The most distinctive residue of this site is a loop arginine, which lies between the heavy and light chains of an antibody Fv. The target is an H-type lectin domain-containing protein from Rhodobacterales.

Target sequence: MLRFTSNEIGVCQGELGLVADFDTQGPMWTDEGEREIRSLVKFSERFLMPPAVHLNPSMWDLDSSRNLRGNLRAENVTASGFDAVFQTWGDTRVARMRVAWMAIGVLPDEQDFTL

Starting Fv: VH: EVQLVQSGAEVKKPGSSVKVSCKASGGDFSKYAISWVRQAPGQGLEWMGVIIPKNGKTNYAQKFQGRVTITADESTSTAYMELSSLRSEDTAVYYCARPLNKYFRYEVFYWGQGTLVTVSS VL: NFMLTQPHSVSESPGKTVTISCTRSSGSIGDRSVQWYQQRPGSAPTTVIYEDNKRASGVPDRFSGSIDSSSNSASLTISGLKTEDEADYYCQSSDRGLRVLVFGGGTKLTVL

A model of the two together, with the target as the first chain:
Amino acid sequence: MLRFTSNEIGVCQGELGLVADFDTQGPMWTDEGEREIRSLVKFSERFLMPPAVHLNPSMWDLDSSRNLRGNLRAENVTASGFDAVFQTWGDTRVARMRVAWMAIGVLPDEQDFTL
Amino acid sequence: EVQLVQSGAEVKKPGSSVKVSCKASGGDFSKYAISWVRQAPGQGLEWMGVIIPKNGKTNYAQKFQGRVTITADESTSTAYMELSSLRSEDTAVYYCARPLNKYFRYEVFYWGQGTLVTVSS
Amino acid sequence: NFMLTQPHSVSESPGKTVTISCTRSSGSIGDRSVQWYQQRPGSAPTTVIYEDNKRASGVPDRFSGSIDSSSNSASLTISGLKTEDEADYYCQSSDRGLRVLVFGGGTKLTVL
């Protein structure tokens, strides 16, 4: 549980093209079995503490003749960024995926001079 | 351009004290923490303590508590580190250092050039 | 207090990739930023990575930093290794609750 008292709250958000394997002929499109793709997301400003992060696909393009499956998560969340991680398995083929994300957290207090 | 310029090398006898200066330029001296770090010959980096010049608050590493005094003079943009009861083991290069971000005080980014303090009889 | 553990030395050939680990003994590595410093013999340390993965101005993009929460460690990776990269490397982190600034023990990088 993140608790916000009276501190300034920052919201940082964006999108990334996490899977582009159709264009690159990469493993998400061409291979089978367990596969993972990972991309570093950097926040535009540093939070005081690691923020809450939510992410979801905003566009997905999969081969509908195969099973449609995947696991999307944020990993290694710090005050400066996180890893966006997508995993699939089996016969699934993913051509493209764009991910939208939002981070919500506490910003530093400019009047705080404690040690 | 942030710069930290330290006082020159010193040779001291055991039992005496040394005071090293660190003049900062290129930023808001009062609001940025200044840390002091030492390095004995052939050894790693060792944090000694930190000061916030604006309010004079300090925090010292346990190893140096009671022997180290860190001060700052806002009018000259200069921080000082004084180490008392010197022993030969205190022979080291002493650095001042400052964080990039004024809100995060237990990290450093800009480094002074170092001041060699030699303690010998 | 916590410790940051680095390998004492690492070596690799020019053009190859080296990774220097920095493992935190207690508390989460991801809760506070990790910095990396390069120190050539006879010189002051210089910052190469700050805020886990950001390069200081003038640092080549072959230097990168990363965090691994599962092993509670940070890493400095230098690709396309050059002889000028031969130096000592230190990681640094903190803990505001313990009010400490902690350096790793340092890693001597040799380029063979």

All structures here are predicted, and the binding changes come from a model that scores those interfaces, not from measurement. Binder residues carry H: or L: for the heavy or light chain, and target residues have no prefix. Numbering is sequential along each chain.

At the start, H:E107 and L:E51 form salt bridges with that arginine, R46. Heavy-chain loops cover the target's tail, P108 to L115, while the light chain reaches N76 and T78.

## Step 1: Light position 30

L:G30->L replaces a CDR-L1 glycine that only grazes P50, V77, T78 and A79. The variant scores above the start and becomes the current lead.

The leucine rests against N76 and T78, probably filling space that glycine leaves empty. Elsewhere, L:R96 gains a salt bridge with D112, and L:I67 loses contact with T78.

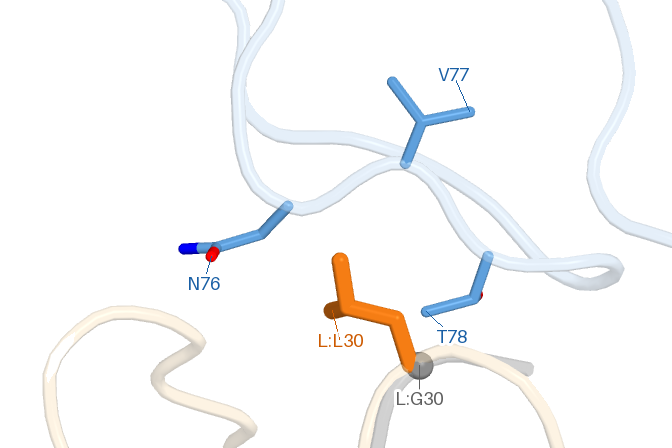
L:G30->L beside N76, V77 and T78, with the old side chain gray, the new one orange and target residues blue. These views use one predicted model apiece and draw its polar contacts as dashes; some don't hold up in repeat predictions, and the text doesn't count them.

## Step 2: CDR-H1, CDR-H3 and CDR-L3

H:K31->F, H:F104->Y, H:R105->Y and L:R96->N come together. In the lead, H:K31 touches F113, and H:F104 lies against R46, L48 and P108. H:R105 hydrogen-bonds to the backbone of D112 and T114, residues that L:R96 also engages.

The set ranks far lower, and the model cannot place it reliably. Losing both arginines beside the acidic tail may hurt, but no mutation is isolated.

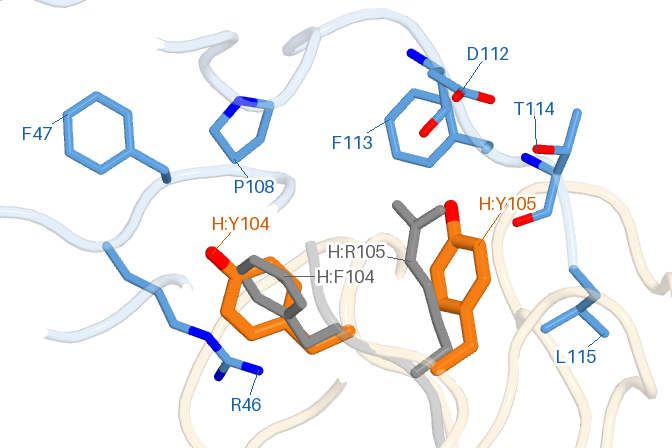
H:R105->Y and H:F104->Y laid onto the lead's pose, near R46, P108 and D112 to L115.

## Step 3: Heavy position 107

H:E107->Q puts an amide in place of the CDR-H3 carboxylate paired with R46. The calculation strongly disfavors it and gives no dependable pose. Glutamine is nearly the same size as glutamate, so the missing charge is the likely cause.

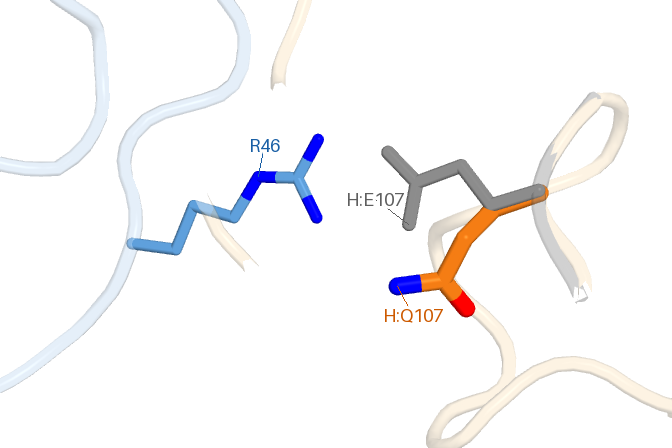
H:E107->Q beside R46, overlaid on the lead's pose.

## Step 4: CDR-H2, CDR-H3 and CDR-L1

This step combines H:I52->F, H:T58->V, H:F104->E and L:S33->T. H:I52 sits against F113 and L115, H:T58 brushes L115, H:F104 covers R46, L48 and P108, and L:S33 hydrogen-bonds to R46.

The variant scores far below the lead, with its placement uncertain. A charge facing nonpolar L48 and P108 could be costly, as could crowding near F113, but these effects cannot be separated.

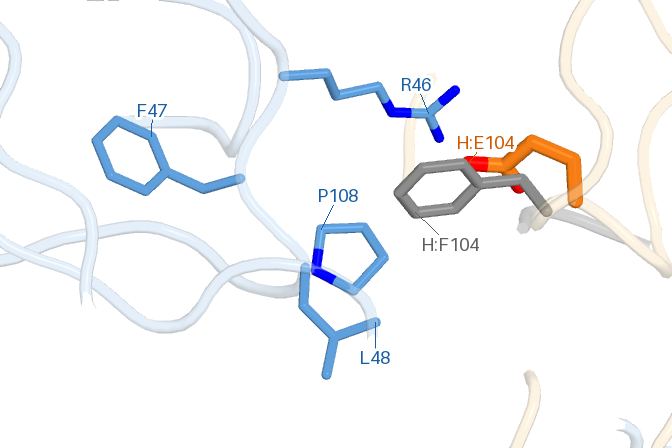
H:F104->E in the lead's pose, among R46, F47, L48 and P108.

## Step 5: The heavy-chain loops and CDR-L1

The mutations are H:K31->Q, H:N55->F, H:Y103->F and L:S33->H. Beforehand, H:K31 touches F113, H:N55 hydrogen-bonds to its backbone, H:Y103 lies along P108 to E110, and L:S33 bonds to R46.

Together they are predicted to be highly deleterious, and no trustworthy complex emerges. Larger side chains at two small polar positions may fit poorly, though any of the four mutations could contribute.

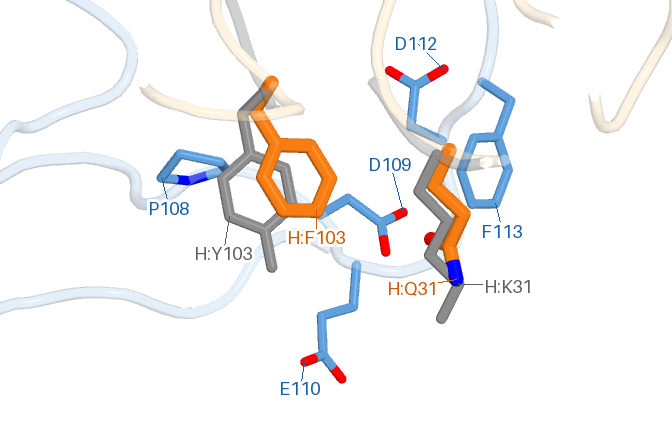
H:Y103->F and H:K31->Q superposed on the lead's pose, near P108, E110 and F113.

## Step 6: Heavy position 31

H:K31->N shortens and neutralizes the CDR-H1 residue lying against F113. The mutation is predicted to be neutral, so the lead keeps its lysine. Asparagine only skims F113, which suggests that this contact contributes little.

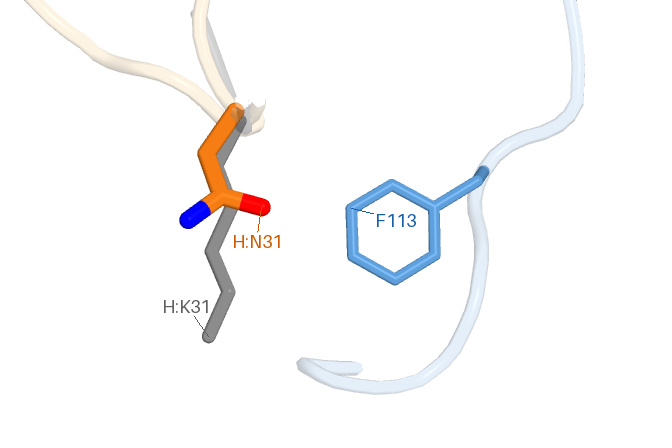
H:K31->N next to F113.

## Step 7: Heavy position 107

H:E107->Y exchanges the acidic partner of R46 for an aromatic residue. It ranks far below the lead and cannot be positioned with confidence. A ring can stack against arginine, but here that apparently cannot replace the salt bridge.

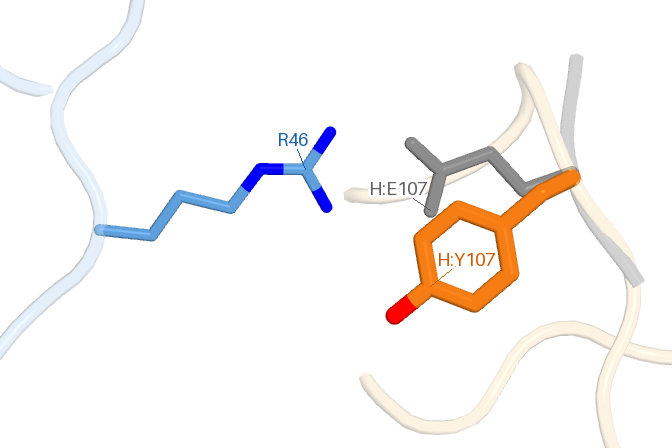
H:E107->Y and R46, shown in the lead's pose.

## Step 8: Two mutations in each chain

H:N55->I, H:E107->Y, L:L30->W and L:N53->S arrive together. The old residues contact, respectively, the F113 backbone, R46, the N76 and T78 patch, and L40.

The combination is heavily disfavored and yields no reliable structure. H:E107->Y does this by itself, so the result says little about the other three.

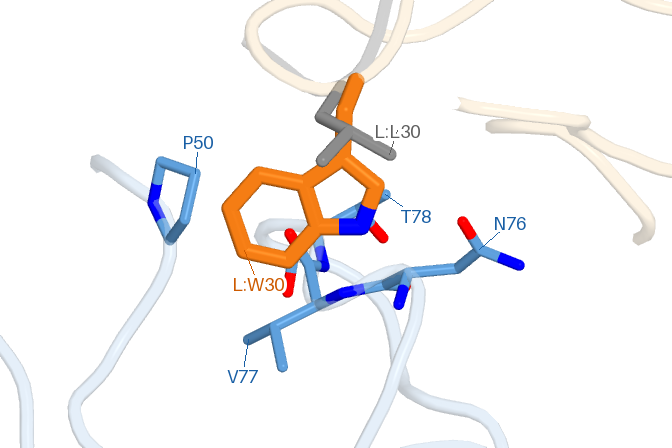
L:L30->W laid onto the lead's pose, near P50, N76, V77 and T78.

## Step 9: Light position 51

L:E51->D shortens the CDR-L2 acid that leans on R46 and forms a salt bridge with it. The variant scores below the lead.

Aspartate keeps both interactions and adds a hydrogen bond from its backbone to S80. The contacts therefore do not explain the loss, although the shorter reach might strain the pairing.

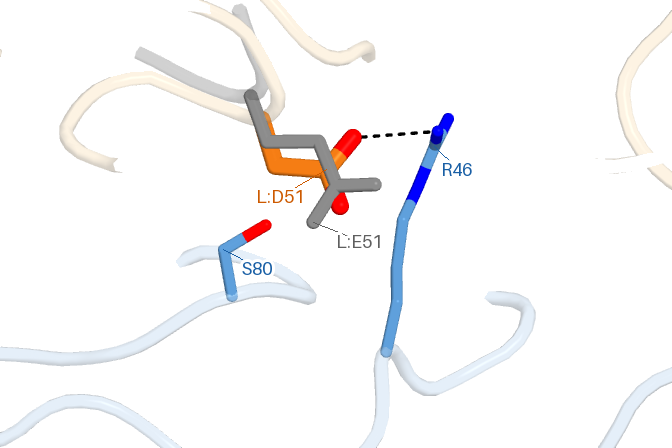
L:E51->D with R46 and S80.

## Step 10: Heavy position 106

H:Y106->F removes the hydroxyl from a CDR-H3 ring that rests on L115. The prediction is strongly deleterious, with no settled binding mode. The L115 contact does not account for this, since phenylalanine retains the ring. The hydroxyl may help organize the binder's own loops.

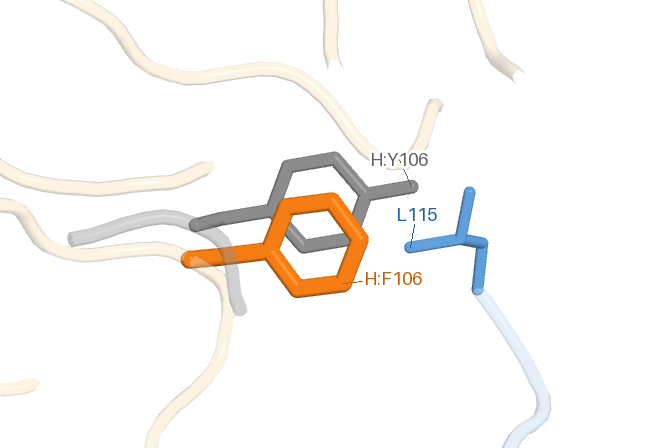
H:Y106->F beside L115, overlaid on the lead's pose.

## Step 11: Light position 99

L:R99->W changes a CDR-L3 arginine that makes only glancing contact with L115 in the current lead. It ranks much lower, and its docking is uncertain. So slight a contact explains little. L115 ends the chain shown, so a nearby positive charge may help, or tryptophan may simply be too bulky.

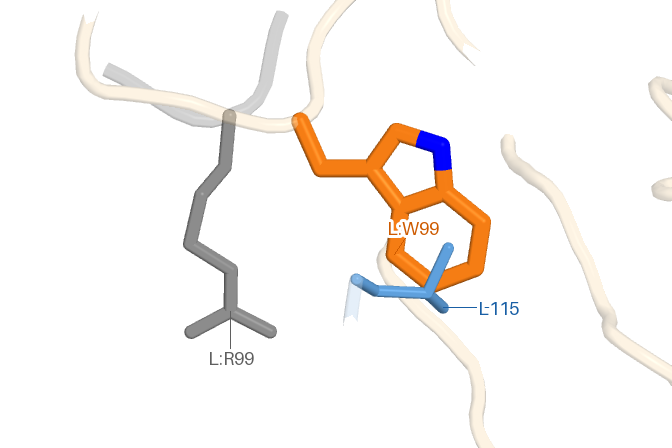
L:R99->W near L115, drawn in the lead's pose.

## Step 12: Heavy position 107

H:E107->D keeps the charge that pairs with R46 on a side chain one methylene shorter. It scores far below the lead, without a credible pose. Taken with glutamine and tyrosine, this suggests that both charge and reach matter here.

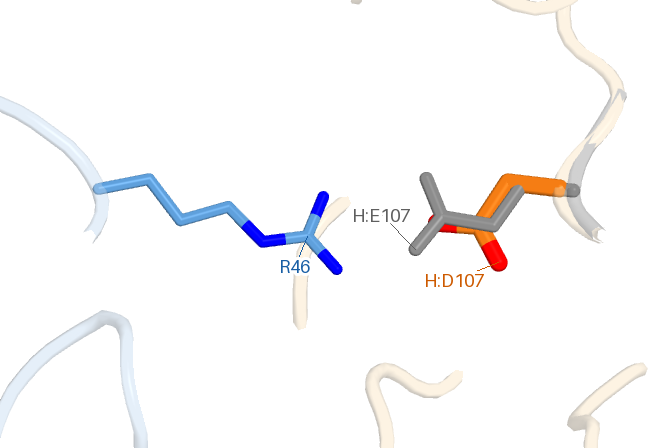
H:E107->D facing R46, superposed on the lead's pose.

## Step 13: CDR-H3 and CDR-L2

H:R105->P and H:E107->D join L:D52->Y and L:N53->T. H:R105 holds the tail's backbone and touches L115, H:E107 pairs with R46, L:D52 hydrogen-bonds to T78, and L:N53 meets L40. The calculation disfavors the set.

H:P105 now touches F113 and L:Y52 lies on T78, while L:T53 has no stable partner. H:K31 and H:K102 gain salt bridges with E110, but L:R96 loses its bridge to D112. H:D107 does reach R46 here, and the penalty is milder than for that mutation alone, so its companions seem to compensate in part.

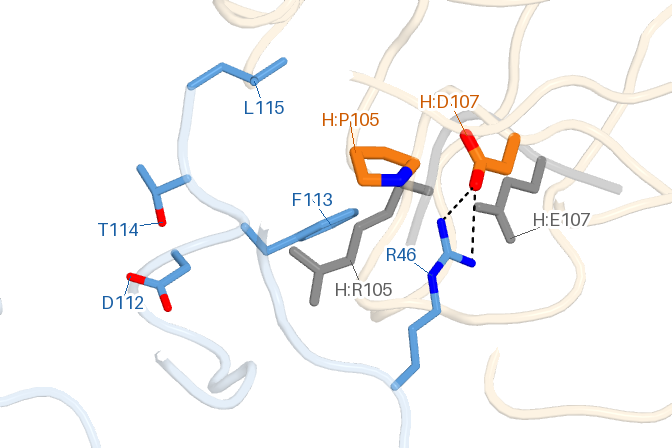
H:R105->P and H:E107->D with R46 and D112 to L115.

## Step 14: Light position 52

L:D52->Y alone replaces the aspartate that hydrogen-bonds to T78. It is predicted to be beneficial, and the current lead now carries both L:L30 and L:Y52.

The tyrosine lies against T78, L:E51 gains a hydrogen bond to S80, and the L:S69 backbone loses its bond to N76. Threonine has a methyl group as well as a hydroxyl, and covering it may be worth more than the former polar contact.

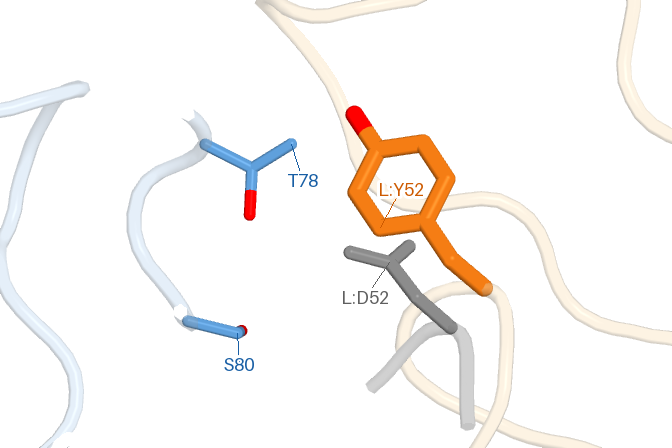
L:D52->Y near T78 and S80.

## Step 15: Heavy position 105

H:R105->P removes the CDR-H3 arginine that touches L115 and bonds to the backbone of D112 and T114. The variant ranks about level with the lead and is not carried forward.

Proline keeps the L115 contact without those hydrogen bonds, and H:N55 also releases the F113 backbone. New packing of H:I52 on T114, H:K102 on F113 and H:Y103 on D112 plausibly offsets the losses.

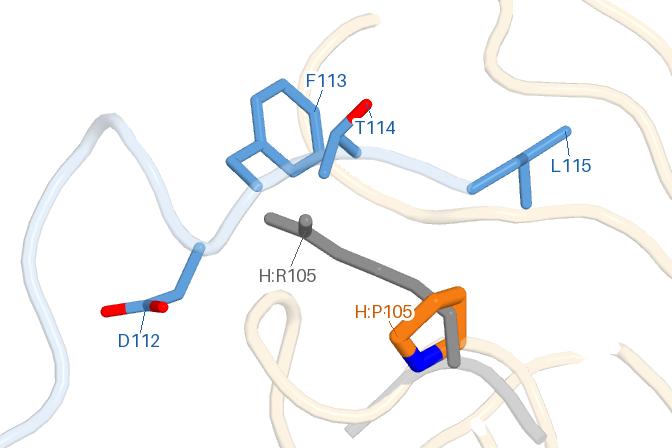
H:R105->P alongside D112, F113, T114 and L115.

## Step 16: The heavy-chain loops and light position 32

This variant has H:K31->N, H:V50->A, H:R105->P and L:R32->H. In the current lead, H:K31 pairs with E110 and touches F113, H:V50 meets L115, H:R105 grips the tail, and L:R32 has no persistent target contact. The set ranks higher, and all four mutations pass into the lead.

H:A50 and H:P105 both contact L115, H:N31 grazes F113, and H:A50's neighbor in CDR-H2, H:I52, reaches T114. L:H32 finds no steady partner. H:K102 and H:Y103 gain contact with F113, while H:N55 and L:S33 lose their hydrogen bonds to the target. Since H:K31->N and H:R105->P are each neutral alone, the gain may come from the other two mutations or from the combination.

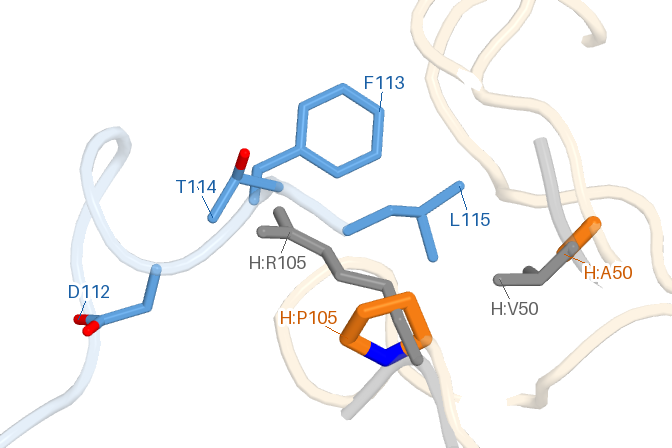
H:R105->P and H:V50->A beside D112 to L115.

## Step 17: CDR-H3 and CDR-L2

H:K102->Y and H:F104->Q accompany L:E51->T and L:Y52->E. H:K102 pairs with E110 and touches F113, H:F104 covers R46, L48 and P108, L:E51 engages R46 and S80, and L:Y52 covers T78.

The result scores far below the lead and has no convincing pose. Removing charge partners and aromatic packing at once probably costs too much, though the individual shares are unknown.

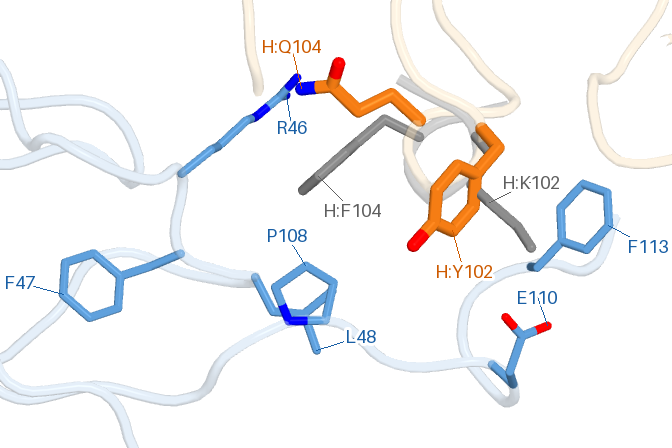
H:K102->Y and H:F104->Q laid onto the lead's pose, near R46, L48, P108, E110 and F113.

## What the predictions favor

The best design overall is that of step 16, which ranks far higher than the start. It carries H:K31->N, H:V50->A, H:R105->P, L:G30->L, L:R32->H and L:D52->Y.

Final Fv: VH: EVQLVQSGAEVKKPGSSVKVSCKASGGDFSNYAISWVRQAPGQGLEWMGAIIPKNGKTNYAQKFQGRVTITADESTSTAYMELSSLRSEDTAVYYCARPLNKYFPYEVFYWGQGTLVTVSS VL: NFMLTQPHSVSESPGKTVTISCTRSSGSILDHSVQWYQQRPGSAPTTVIYEYNKRASGVPDRFSGSIDSSSNSASLTISGLKTEDEADYYCQSSDRGLRVLVFGGGTKLTVL

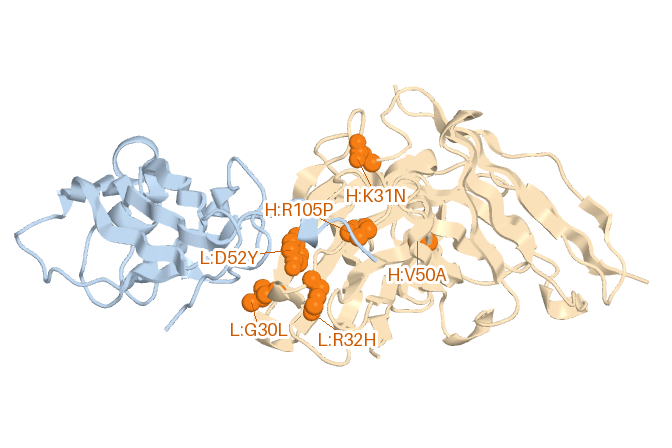
The final complex, with the target pale blue, the binder pale orange and side chains that differ from the start as orange spheres.

Around R46, the predictions favor glutamates at H:107 and L:51, where even aspartate scores lower. H:F104 supplies an aromatic cover for R46, L48 and P108, although it is only ever mutated alongside other residues. At N76 and T78, the model prefers side chains with packing surface, leucine at L:30 and tyrosine at L:52, each supported by a single mutation.

The tail is held largely by packing from H:A50, H:I52, H:Y103, H:P105 and H:Y106, with H:K102 pairing with E110 and L:R96 and L:R99 bonding to its backbone. There is some freedom here, as H:31 accepts lysine or asparagine and H:105 accepts arginine or proline. For predicted binding, avoid neutralizing H:E107, shortening either acid at R46, removing the H:Y106 hydroxyl or placing tryptophan at L:99.